Mutational analysis of an antibody Fv designed against a GIY-YIG homing endonuclease

The target was a GIY-YIG homing endonuclease from Prolixibacteraceae, or possibly one domain of it. Its binding site spanned helices, strands and the C-terminal tail.

Target sequence: MYYSYVVYNLEHHRFHYGVCADIAKTEEAHNEGLIEETKGISPWNMVFHEAHPSKQHAIRRVIFYRTVGGQRFLKRQLHY

Starting Fv: VH: QVQLVQSGAEVKKPGASVKVSCKASGYTFTKYYIHWVRQAPGQGLEWMGYIDADDGDTSYHQNFKDRVTMTRDTSISTAYMELSRLRSDDTAVYYCARSRLPGIMISKDNIWGQGTTVTVSS VL: DIVMSQSPSSLSASVGDRVTITCKSSQSLYSKRFKINALAWYQQKPGKSPKLLIYWASRLASGVPDRFSGSGSGTDFTLTISSLQPEDFATYYCQQSYSESTFGQGTKLEIK

Structure prediction before any mutation:
């Protein structure tokens, strides 16, 4: 089981999108500074994720999150 | 410097409308929400609603829903609040304030306008 | 609407005193999605716009002296001024932003 996910830093208003196999461990890794793109600022909250049957599906979904349509979708899901 | 500058004081008669402006500078206007909050003399703060400066989507408090219209003009980075069918108890200072998310305020996002006094008298 | 009840409505205190102001909401302000309480505290001096003191119930806003602190969660929240200064004479408001927004009625702090 693979996940496309969104972590968010509320204070700095920054999003990060990624693919993982374990939601809890991935959130922890972001907060421990183990992931370069989010290193140096905390806390990071796992605010959204979707399950996929393959890593490739999850990667495609992260690409979608970065599109205009994906951003509109996430705005509705996160109520922002 | 980030700031919100509001239009000047207004004196109106009951039944009229008022339109208060809130001009933003020093930041990307379309990335934020603009809230409107009023304060009657000697009273507390009353939230009226917000507008998403990007797409113009609004949320109004139930008490103002049928009388308030919030708009913005992105070309001049300005938000507007229009209140119609004014009553004497609409006499207040009207503030605009920005936020990054509709209801979650954080330090760097919390900027208020100087306030606009609206007096409604017969 | 989420009703916000502040207590007390007013109080008098001396410079150096510890002051506490409470705010109760009619329902929980805890956001599971963002893992924060959607509660803020503001200071307002006569003729001025409100100034943010505390956000997320307990985070101190930038440039605010550390004698101010916020605590609580869910429905019960407290603003504390650990050692009152002359410039702290003001009215204080809590604000929920869990569902649209609502302010408490305010607490007027007078310095003896």
């Amino acid at each position: 089981m693979y996940y496309s996910y969104v972590v968010y830093n509320l204070e700095h208003h920054r999003f990060h999108y990624g693919v993982c196999a374990d939601i809890a461990k991935t959130e922890e890794a972001h907060n421990e500074g183990l992931i370069e793109e989010t290193k140096g600022i905390s806390p990071w909250n796992m605010v959204f994720h979707e399950a996929h049957p393959s890593k490739q599906h999850a990667i495609r979904r992260v690409i979608f999150y970065r599109t205009v349509g994906g951003q509109r979708f996430l705005k509705r899901q996160l109520h922002y | 410097q980030v700031q919100l500058v509001q239009s000047g004081a207004e004196v109106k008669k009951p039944g009229a409308s008022v339109k208060v402006s809130c001009k933003a500078s020093g930041y990307t206007f379309t990335k934020y929400y603009i809230h409107w909050v009023r304060q009657a003399p000697g009273q507390g703060l009353e939230w009226m609603g917000y507008i998403d400066a990007d797409d113009g989507d609004t949320s109004y408090h139930q008490n103002f829903k049928d009388r308030v219209t919030m708009t913005r003009d992105t070309s001049i980075s300005t938000a507007y609040m229009e209140l119609s069918r004014l009553r004497s108890d609409d006499t207040a200072v009207y503030y605009c304030a920005r936020s990054r998310l509709p209801g979650i305020m954080i330090s760097k996002d919390n900027i208020w306008g100087q306030g606009t006094t609206v007096t409604v008298s017969s | 609407d989420i009703v916000m009840s502040q207590s007390p409505s007013s109080l008098s205190a001396s410079v150096g005193d510890r002051v506490t102001i409470t705010c109760k909401s009619s329902q929980s302000l805890y956001s599971k999605r963002f893992k924060i309480n959607a509660l803020a505290w503001y200071q307002q001096k006569p003729g001025k716009s409100p100034k943010l003191l505390i956000y997320w119930a307990s985070r101190l806003a930038s440039g605010v002296p550390d004698r101010f602190s916020g605590s609580g969660s869910g429905t019960d929240f407290t603003l504390t001024i650990s050692s009152l200064q002359p410039e702290d004479f003001a009215t204080y408001y809590c604000q929920q932003s869990y569902s649209e927004s609502t302010f408490g009625q305010g607490t007027k702090l007078e310095i003896k």

All structures and binding outcomes described here were predicted computationally, and none was measured. Numbering is sequential along each chain and follows no antibody scheme.

Initially, light-chain R33 and F34 lay against a hydrophobic patch formed by target Y8, L10, V47 and L78. Salt bridges joined light-chain K35 to target E27, light-chain R59 to target E11, and heavy-chain D52 and D55 to target K75. Each trial mutated the best design so far, the incumbent, and was judged against it.

1. Heavy-chain R to L at position 100, with light-chain R to I at position 33, was predicted to be deleterious. Heavy-chain R100 had rested on target H13, while light-chain R33 had hydrogen-bonded to the backbone of target V47 and Q77, which isoleucine's side chain cannot do. The variant could not be placed reliably, and neither mutation could be blamed alone.

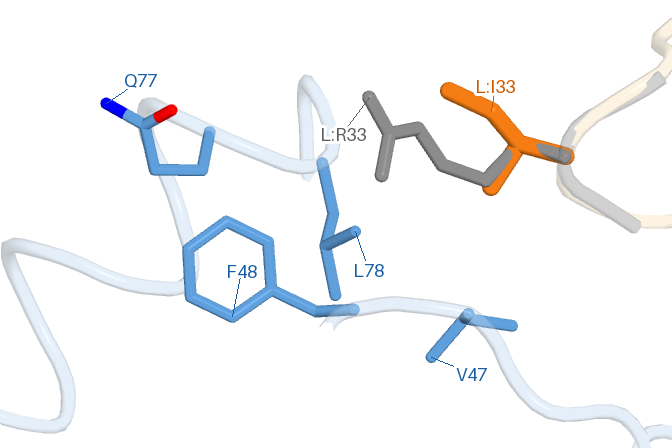
Light-chain R to I at position 33, with the old side chain gray, the new one orange and target V47, F48, Q77 and L78 blue. Throughout, dashed lines are the polar contacts of just the one model drawn; a bond that most other predictions lack is treated as absent in the text.

2. Heavy-chain L to P at position 101 and M to F at position 105 increased predicted affinity, and both were carried forward. Heavy-chain L101 had touched target Y8; in a shifted pose, P101 met target Y80 and hydrogen-bonded through its backbone to target H13. Heavy-chain P102 settled onto target Y8 and L10, while heavy-chain I106 and K108 lost contacts with target E11. Position 105 made no stable contact before or after, and its contribution was not isolated.

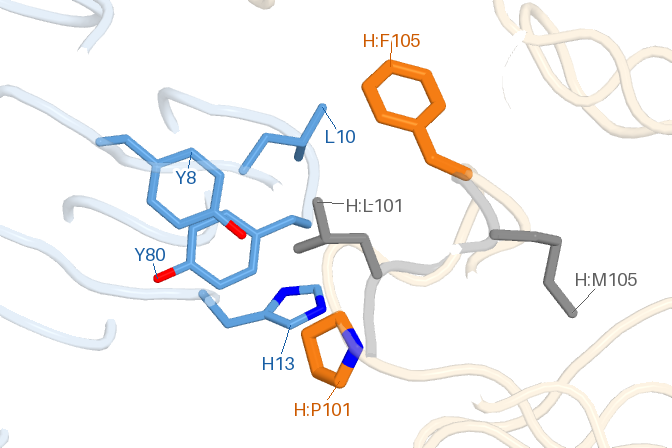
Heavy-chain L to P at position 101 and M to F at position 105, with target Y8, L10, H13 and Y80.

3. With light-chain R to Y at position 33 and F to I at position 34, the Fv was predicted to bind far worse. The original pair had covered the hydrophobic patch and hydrogen-bonded to target N45, V47 and Q77. No dependable model of the new complex emerged.

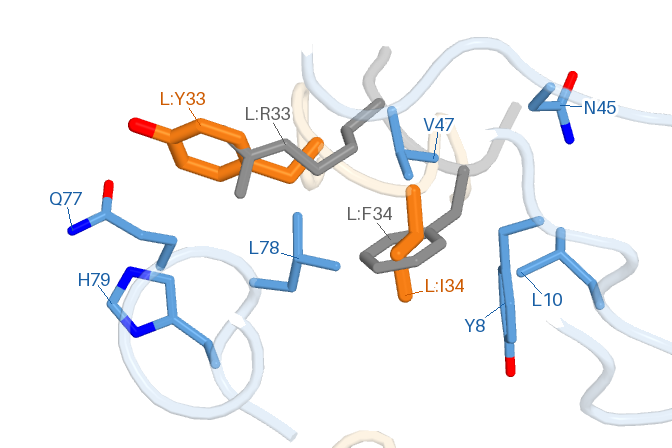
Light-chain R to Y at position 33 and F to I at position 34, with target Y8, L10, V47 and L78.

4. Heavy-chain P to S at position 102, with light-chain R to M at position 33, was inferior by the score. Proline had packed against target Y8, L10 and Y80, whereas serine only grazed target H79. Methionine still touched target V47 but lacked arginine's hydrogen bonds to the target backbone. Either loss may have mattered.

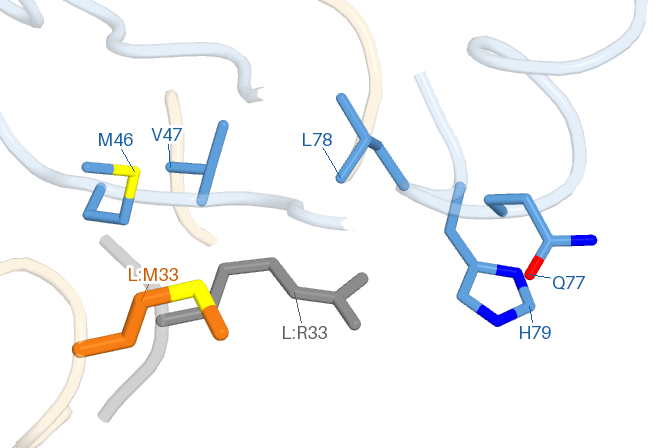
Light-chain R to M at position 33, with target V47, Q77 and L78.

5. Heavy-chain Y to V at position 33 was predicted to be neutral, and the incumbent stood. Tyrosine's hydrogen bond to the backbone of target Y80 disappeared and valine made no lasting contact, suggesting that the bond contributed little.

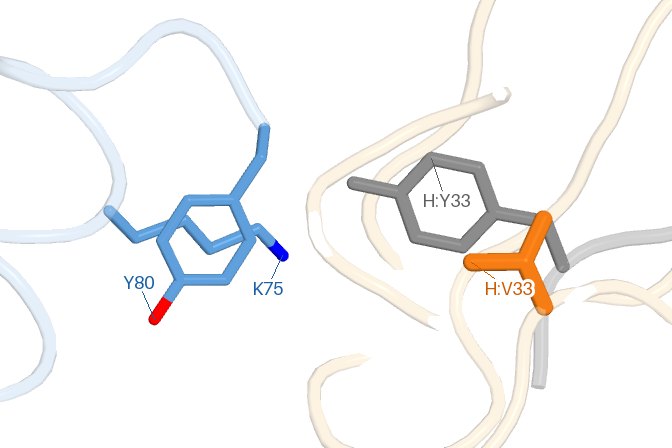
Heavy-chain Y to V at position 33, with target K75 and Y80.

6. Light-chain E to D at position 100 left predicted affinity essentially unchanged and was not kept. Neither residue consistently touched the target, so shortening the side chain probably disturbed little.

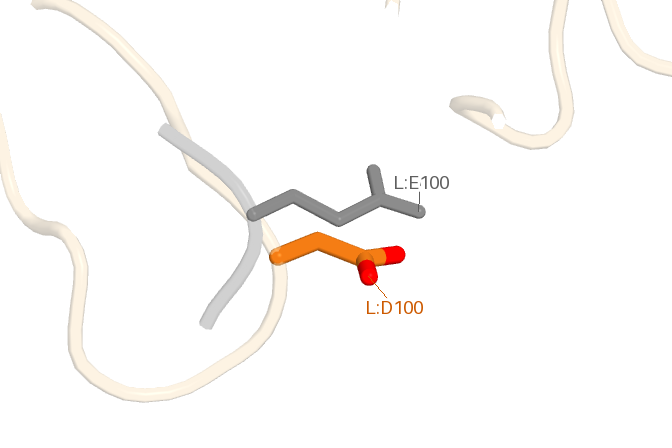
Light-chain E to D at position 100, with no target residue near enough to draw.

7. Heavy-chain Y to R at position 33 was about level by the score and was not adopted. Packing against target Y80 replaced the hydrogen bond to its backbone. In this pose, the position appeared tolerant of very different side chains.

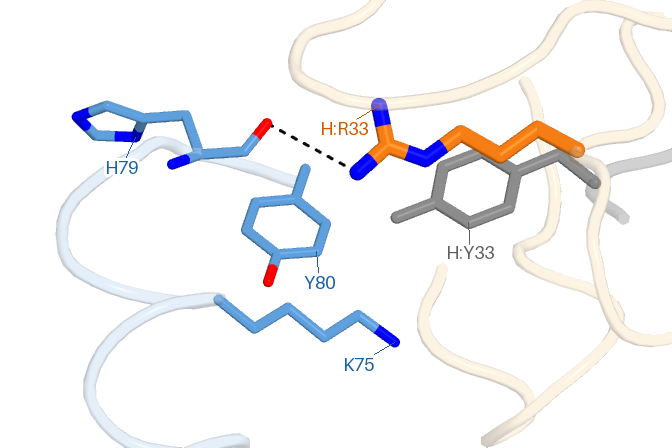
Heavy-chain Y to R at position 33, with target K75, H79 and Y80.

8. Heavy-chain P to V at position 102 was predicted to be beneficial and entered the incumbent. Valine kept the contact with target Y8 and exchanged target L10 and Y80 for F15, perhaps because its branched side chain suited those rings. Heavy-chain Y50 also engaged target H79, and heavy-chain D54 replaced D55 in pairing with target K75, although heavy-chain Y33 and P101 lost hydrogen bonds.

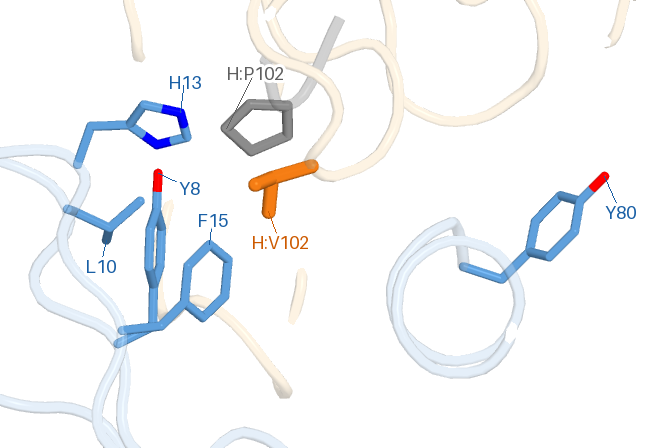
Heavy-chain P to V at position 102, with target Y8, L10, F15 and Y80.

9. After heavy-chain R to H at position 100, predicted affinity decreased. Arginine had lain against target H13 while hydrogen-bonding to target Y8 and the L10 backbone. Histidine engaged only target H13, suggesting that arginine's reach mattered. Heavy-chain G103 also lost its backbone bond to target L78.

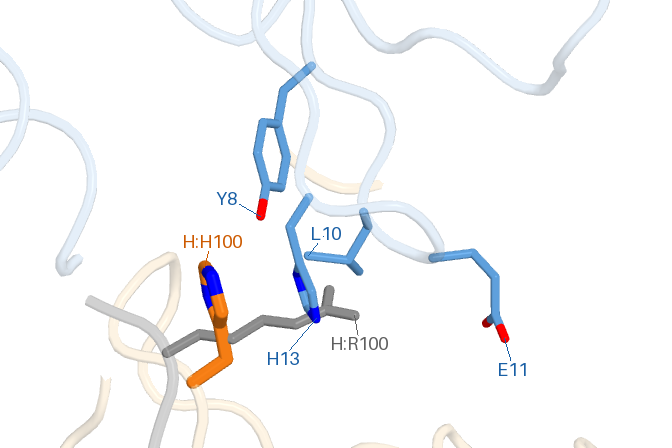
Heavy-chain R to H at position 100, with target Y8, L10, E11 and H13.

10. Heavy-chain K to R at position 31, with light-chain F to S at position 34, was far inferior by the score. No trustworthy pose was obtained. The lysine had made no stable contact, so removing the phenyl ring from target Y8, L10 and V47 was the likelier cause, though it was not isolated here.

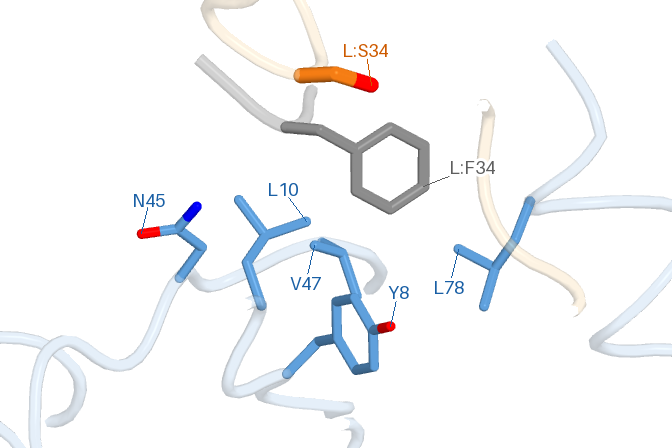
Light-chain F to S at position 34, laid onto the incumbent's pose, with target Y8, L10, N45 and V47.

11. Heavy-chain G to Y at position 103 was predicted to be deleterious. Tyrosine packed against target H79, but the main-chain hydrogen bond between glycine and target L78 was lost. Glycine's small size or flexibility may have allowed that close approach.

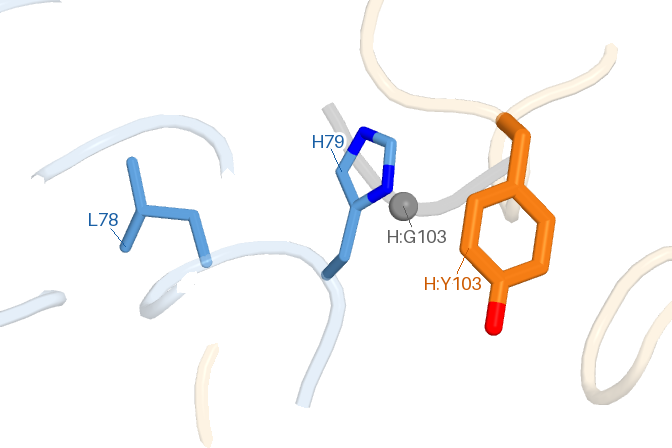
Heavy-chain G to Y at position 103, with target L78 and H79.

12. Combining heavy-chain Y to L at position 32 with light-chain K to T at position 35 decreased predicted affinity. Leucine merely brushed target H13, where tyrosine had made no steady contact. Threonine hydrogen-bonded to target N45 in place of lysine's salt bridge to target E27. That exchange was a plausible cause, although heavy-chain Y50 and G103 also released the target's tail.

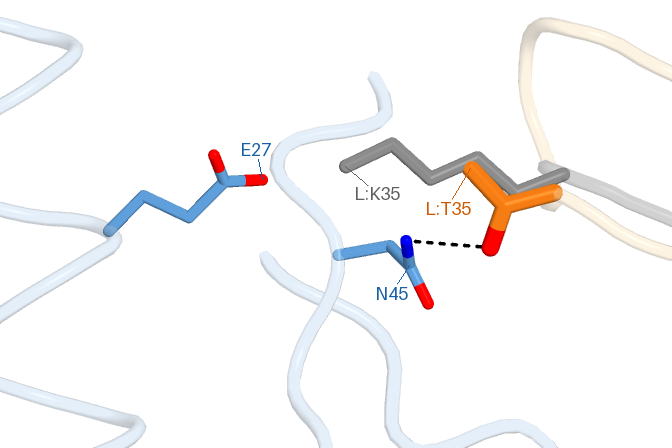
Light-chain K to T at position 35, with target E27 and N45.

13. Light-chain F to I at position 34, now alone, was predicted to be strongly deleterious. Phenylalanine had covered target Y8, L10 and V47, and with isoleucine the binding mode became uncertain. Hydrophobicity alone was apparently insufficient for a patch that seemed to favor a broad, flat ring.

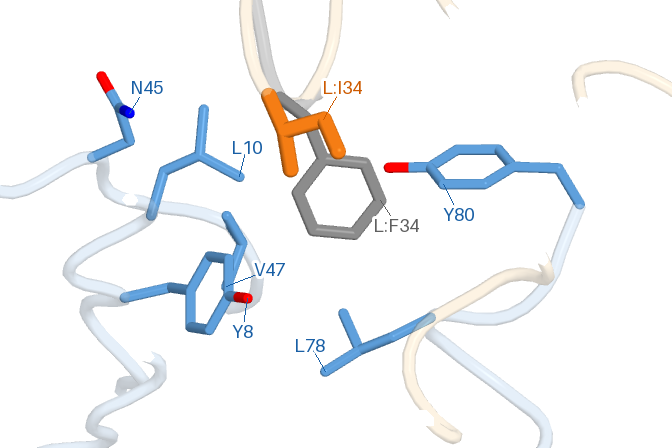
Light-chain F to I at position 34, with target Y8, L10, V47 and L78.

14. Heavy-chain D to Y at position 57 was superior by the score and gave a new incumbent. Aspartate had made no persistent contact, whereas tyrosine packed against target R76. That arginine also gained salt bridges to heavy-chain D52 and D55 and a hydrogen bond to heavy-chain Y33. The ring may have held it among these partners, outweighing contacts lost at target Q77 and H79.

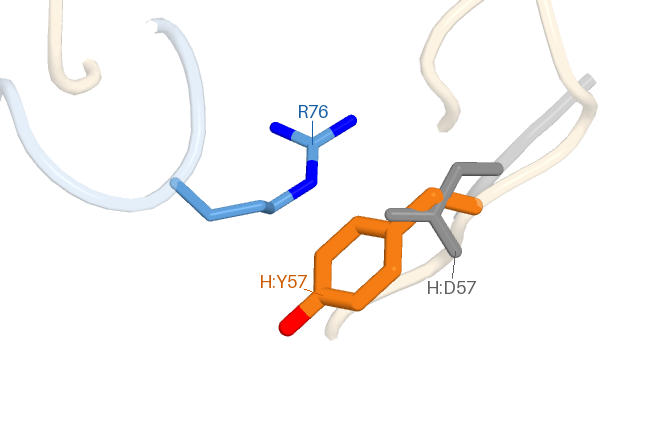
Heavy-chain D to Y at position 57, with target R76.

15. With light-chain F to L at position 34 and S to R at position 99, predicted affinity decreased sharply. Leucine retained contact with target Y8 and N45 but lost phenylalanine's packing on target V47 and L78. Arginine lay against target Y80, which serine had scarcely reached. The result fitted a need for the ring, though the arginine could have contributed.

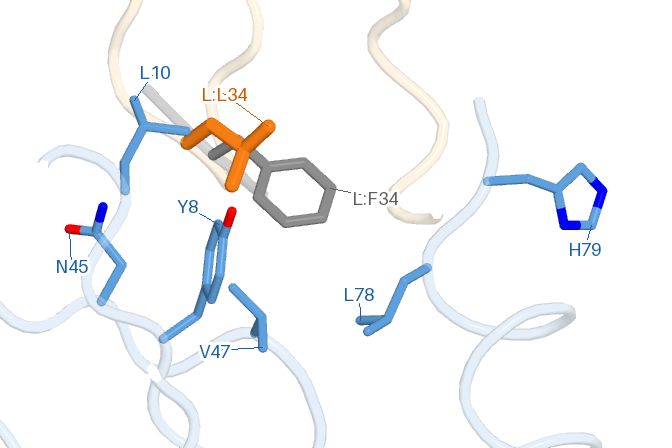
Light-chain F to L at position 34, with target Y8, N45, V47 and L78.

16. The variant carrying light-chain S to K at position 31 and K to H at position 35 was predicted to bind much worse. The new lysine, like serine, only skimmed the target's tail. Histidine rested on target N45, and the salt bridge to target E27 vanished. Light-chain R33 and F34 also lost contacts with target H79 and L78, respectively.

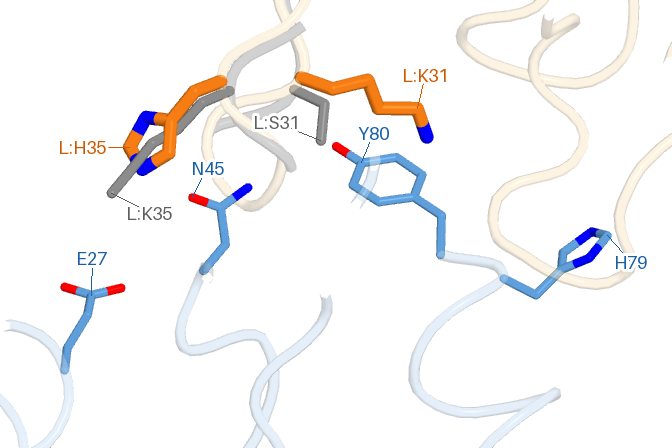
Light-chain S to K at position 31 and K to H at position 35, with target E27, N45, H79 and Y80.

17. Light-chain K to H at position 35, by itself, was inferior by the score. Histidine, shorter and mostly uncharged, hydrogen-bonded to target N45, which apparently did not make up for the lost salt bridge to target E27. The milder decline suggested that the mutation at light-chain position 31 had added to the previous trial's penalty.

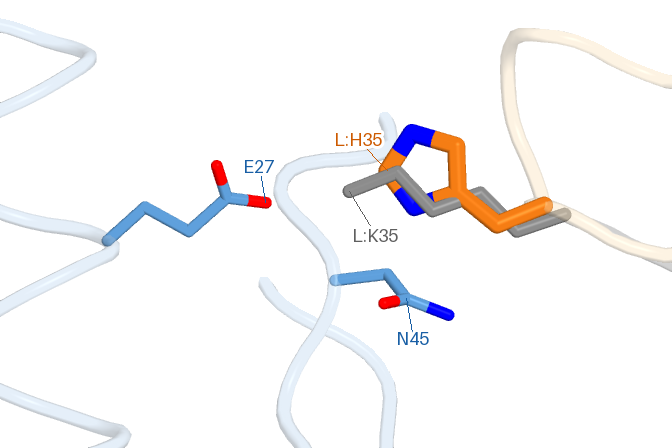
Light-chain K to H at position 35, with target E27 and N45.

18. Heavy-chain Y to W at position 33 and K to I at position 108 were together predicted to be highly deleterious. Tryptophan lay on target Y80 instead of hydrogen-bonding to target R76, and isoleucine lacked lysine's salt bridge and hydrogen bond to target E11. The pose moved, and heavy-chain D52 and D55 parted from target R76. The effects of the mutations could not be separated.

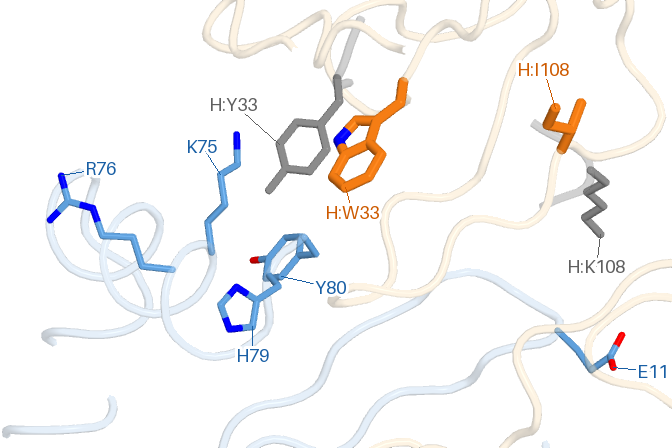
Heavy-chain Y to W at position 33 and K to I at position 108, with target E11, K75, R76 and Y80.

The best design overall came from trial 14 and was predicted to bind far better than the starting Fv, with a confidently modelled interface. It carried only heavy-chain mutations: D to Y at position 57, L to P at position 101, P to V at position 102 and M to F at position 105.

Final Fv: VH: QVQLVQSGAEVKKPGASVKVSCKASGYTFTKYYIHWVRQAPGQGLEWMGYIDADDGYTSYHQNFKDRVTMTRDTSISTAYMELSRLRSDDTAVYYCARSRPVGIFISKDNIWGQGTTVTVSS VL: DIVMSQSPSSLSASVGDRVTITCKSSQSLYSKRFKINALAWYQQKPGKSPKLLIYWASRLASGVPDRFSGSGSGTDFTLTISSLQPEDFATYYCQQSYSESTFGQGTKLEIK

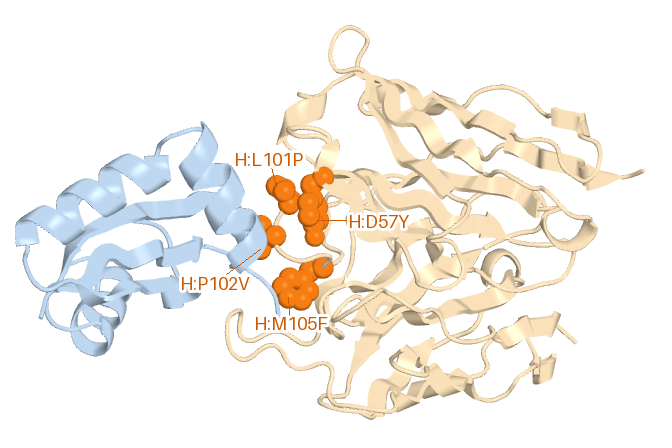
The final complex, with the target pale blue, the binder pale orange and side chains differing from the start as orange spheres.

For this target, the predictions favored hydrophobic packing flanked by complementary charges. At the center, they preferred aromatic light-chain F34 over target Y8, V47 and L78, and compact, branched heavy-chain V102 against target Y8 and F15, next to heavy-chain P101. Long hydrogen-bond donors, heavy-chain R100 and light-chain R33, reached the target backbone, although the latter was never mutated alone. At the edges, the models paired light-chain K35 with target E27, and heavy-chain K108 and light-chain R59 with target E11. Acidic heavy-chain D52, D54 and D55 faced target R72, K75 and R76, with heavy-chain Y33 and Y57 supporting that last arginine.

The predictions disfavored aliphatic or small polar residues at light-chain position 34, loss of positive charge at light-chain position 35, shorter side chains at heavy-chain position 100 and bulk in place of heavy-chain G103.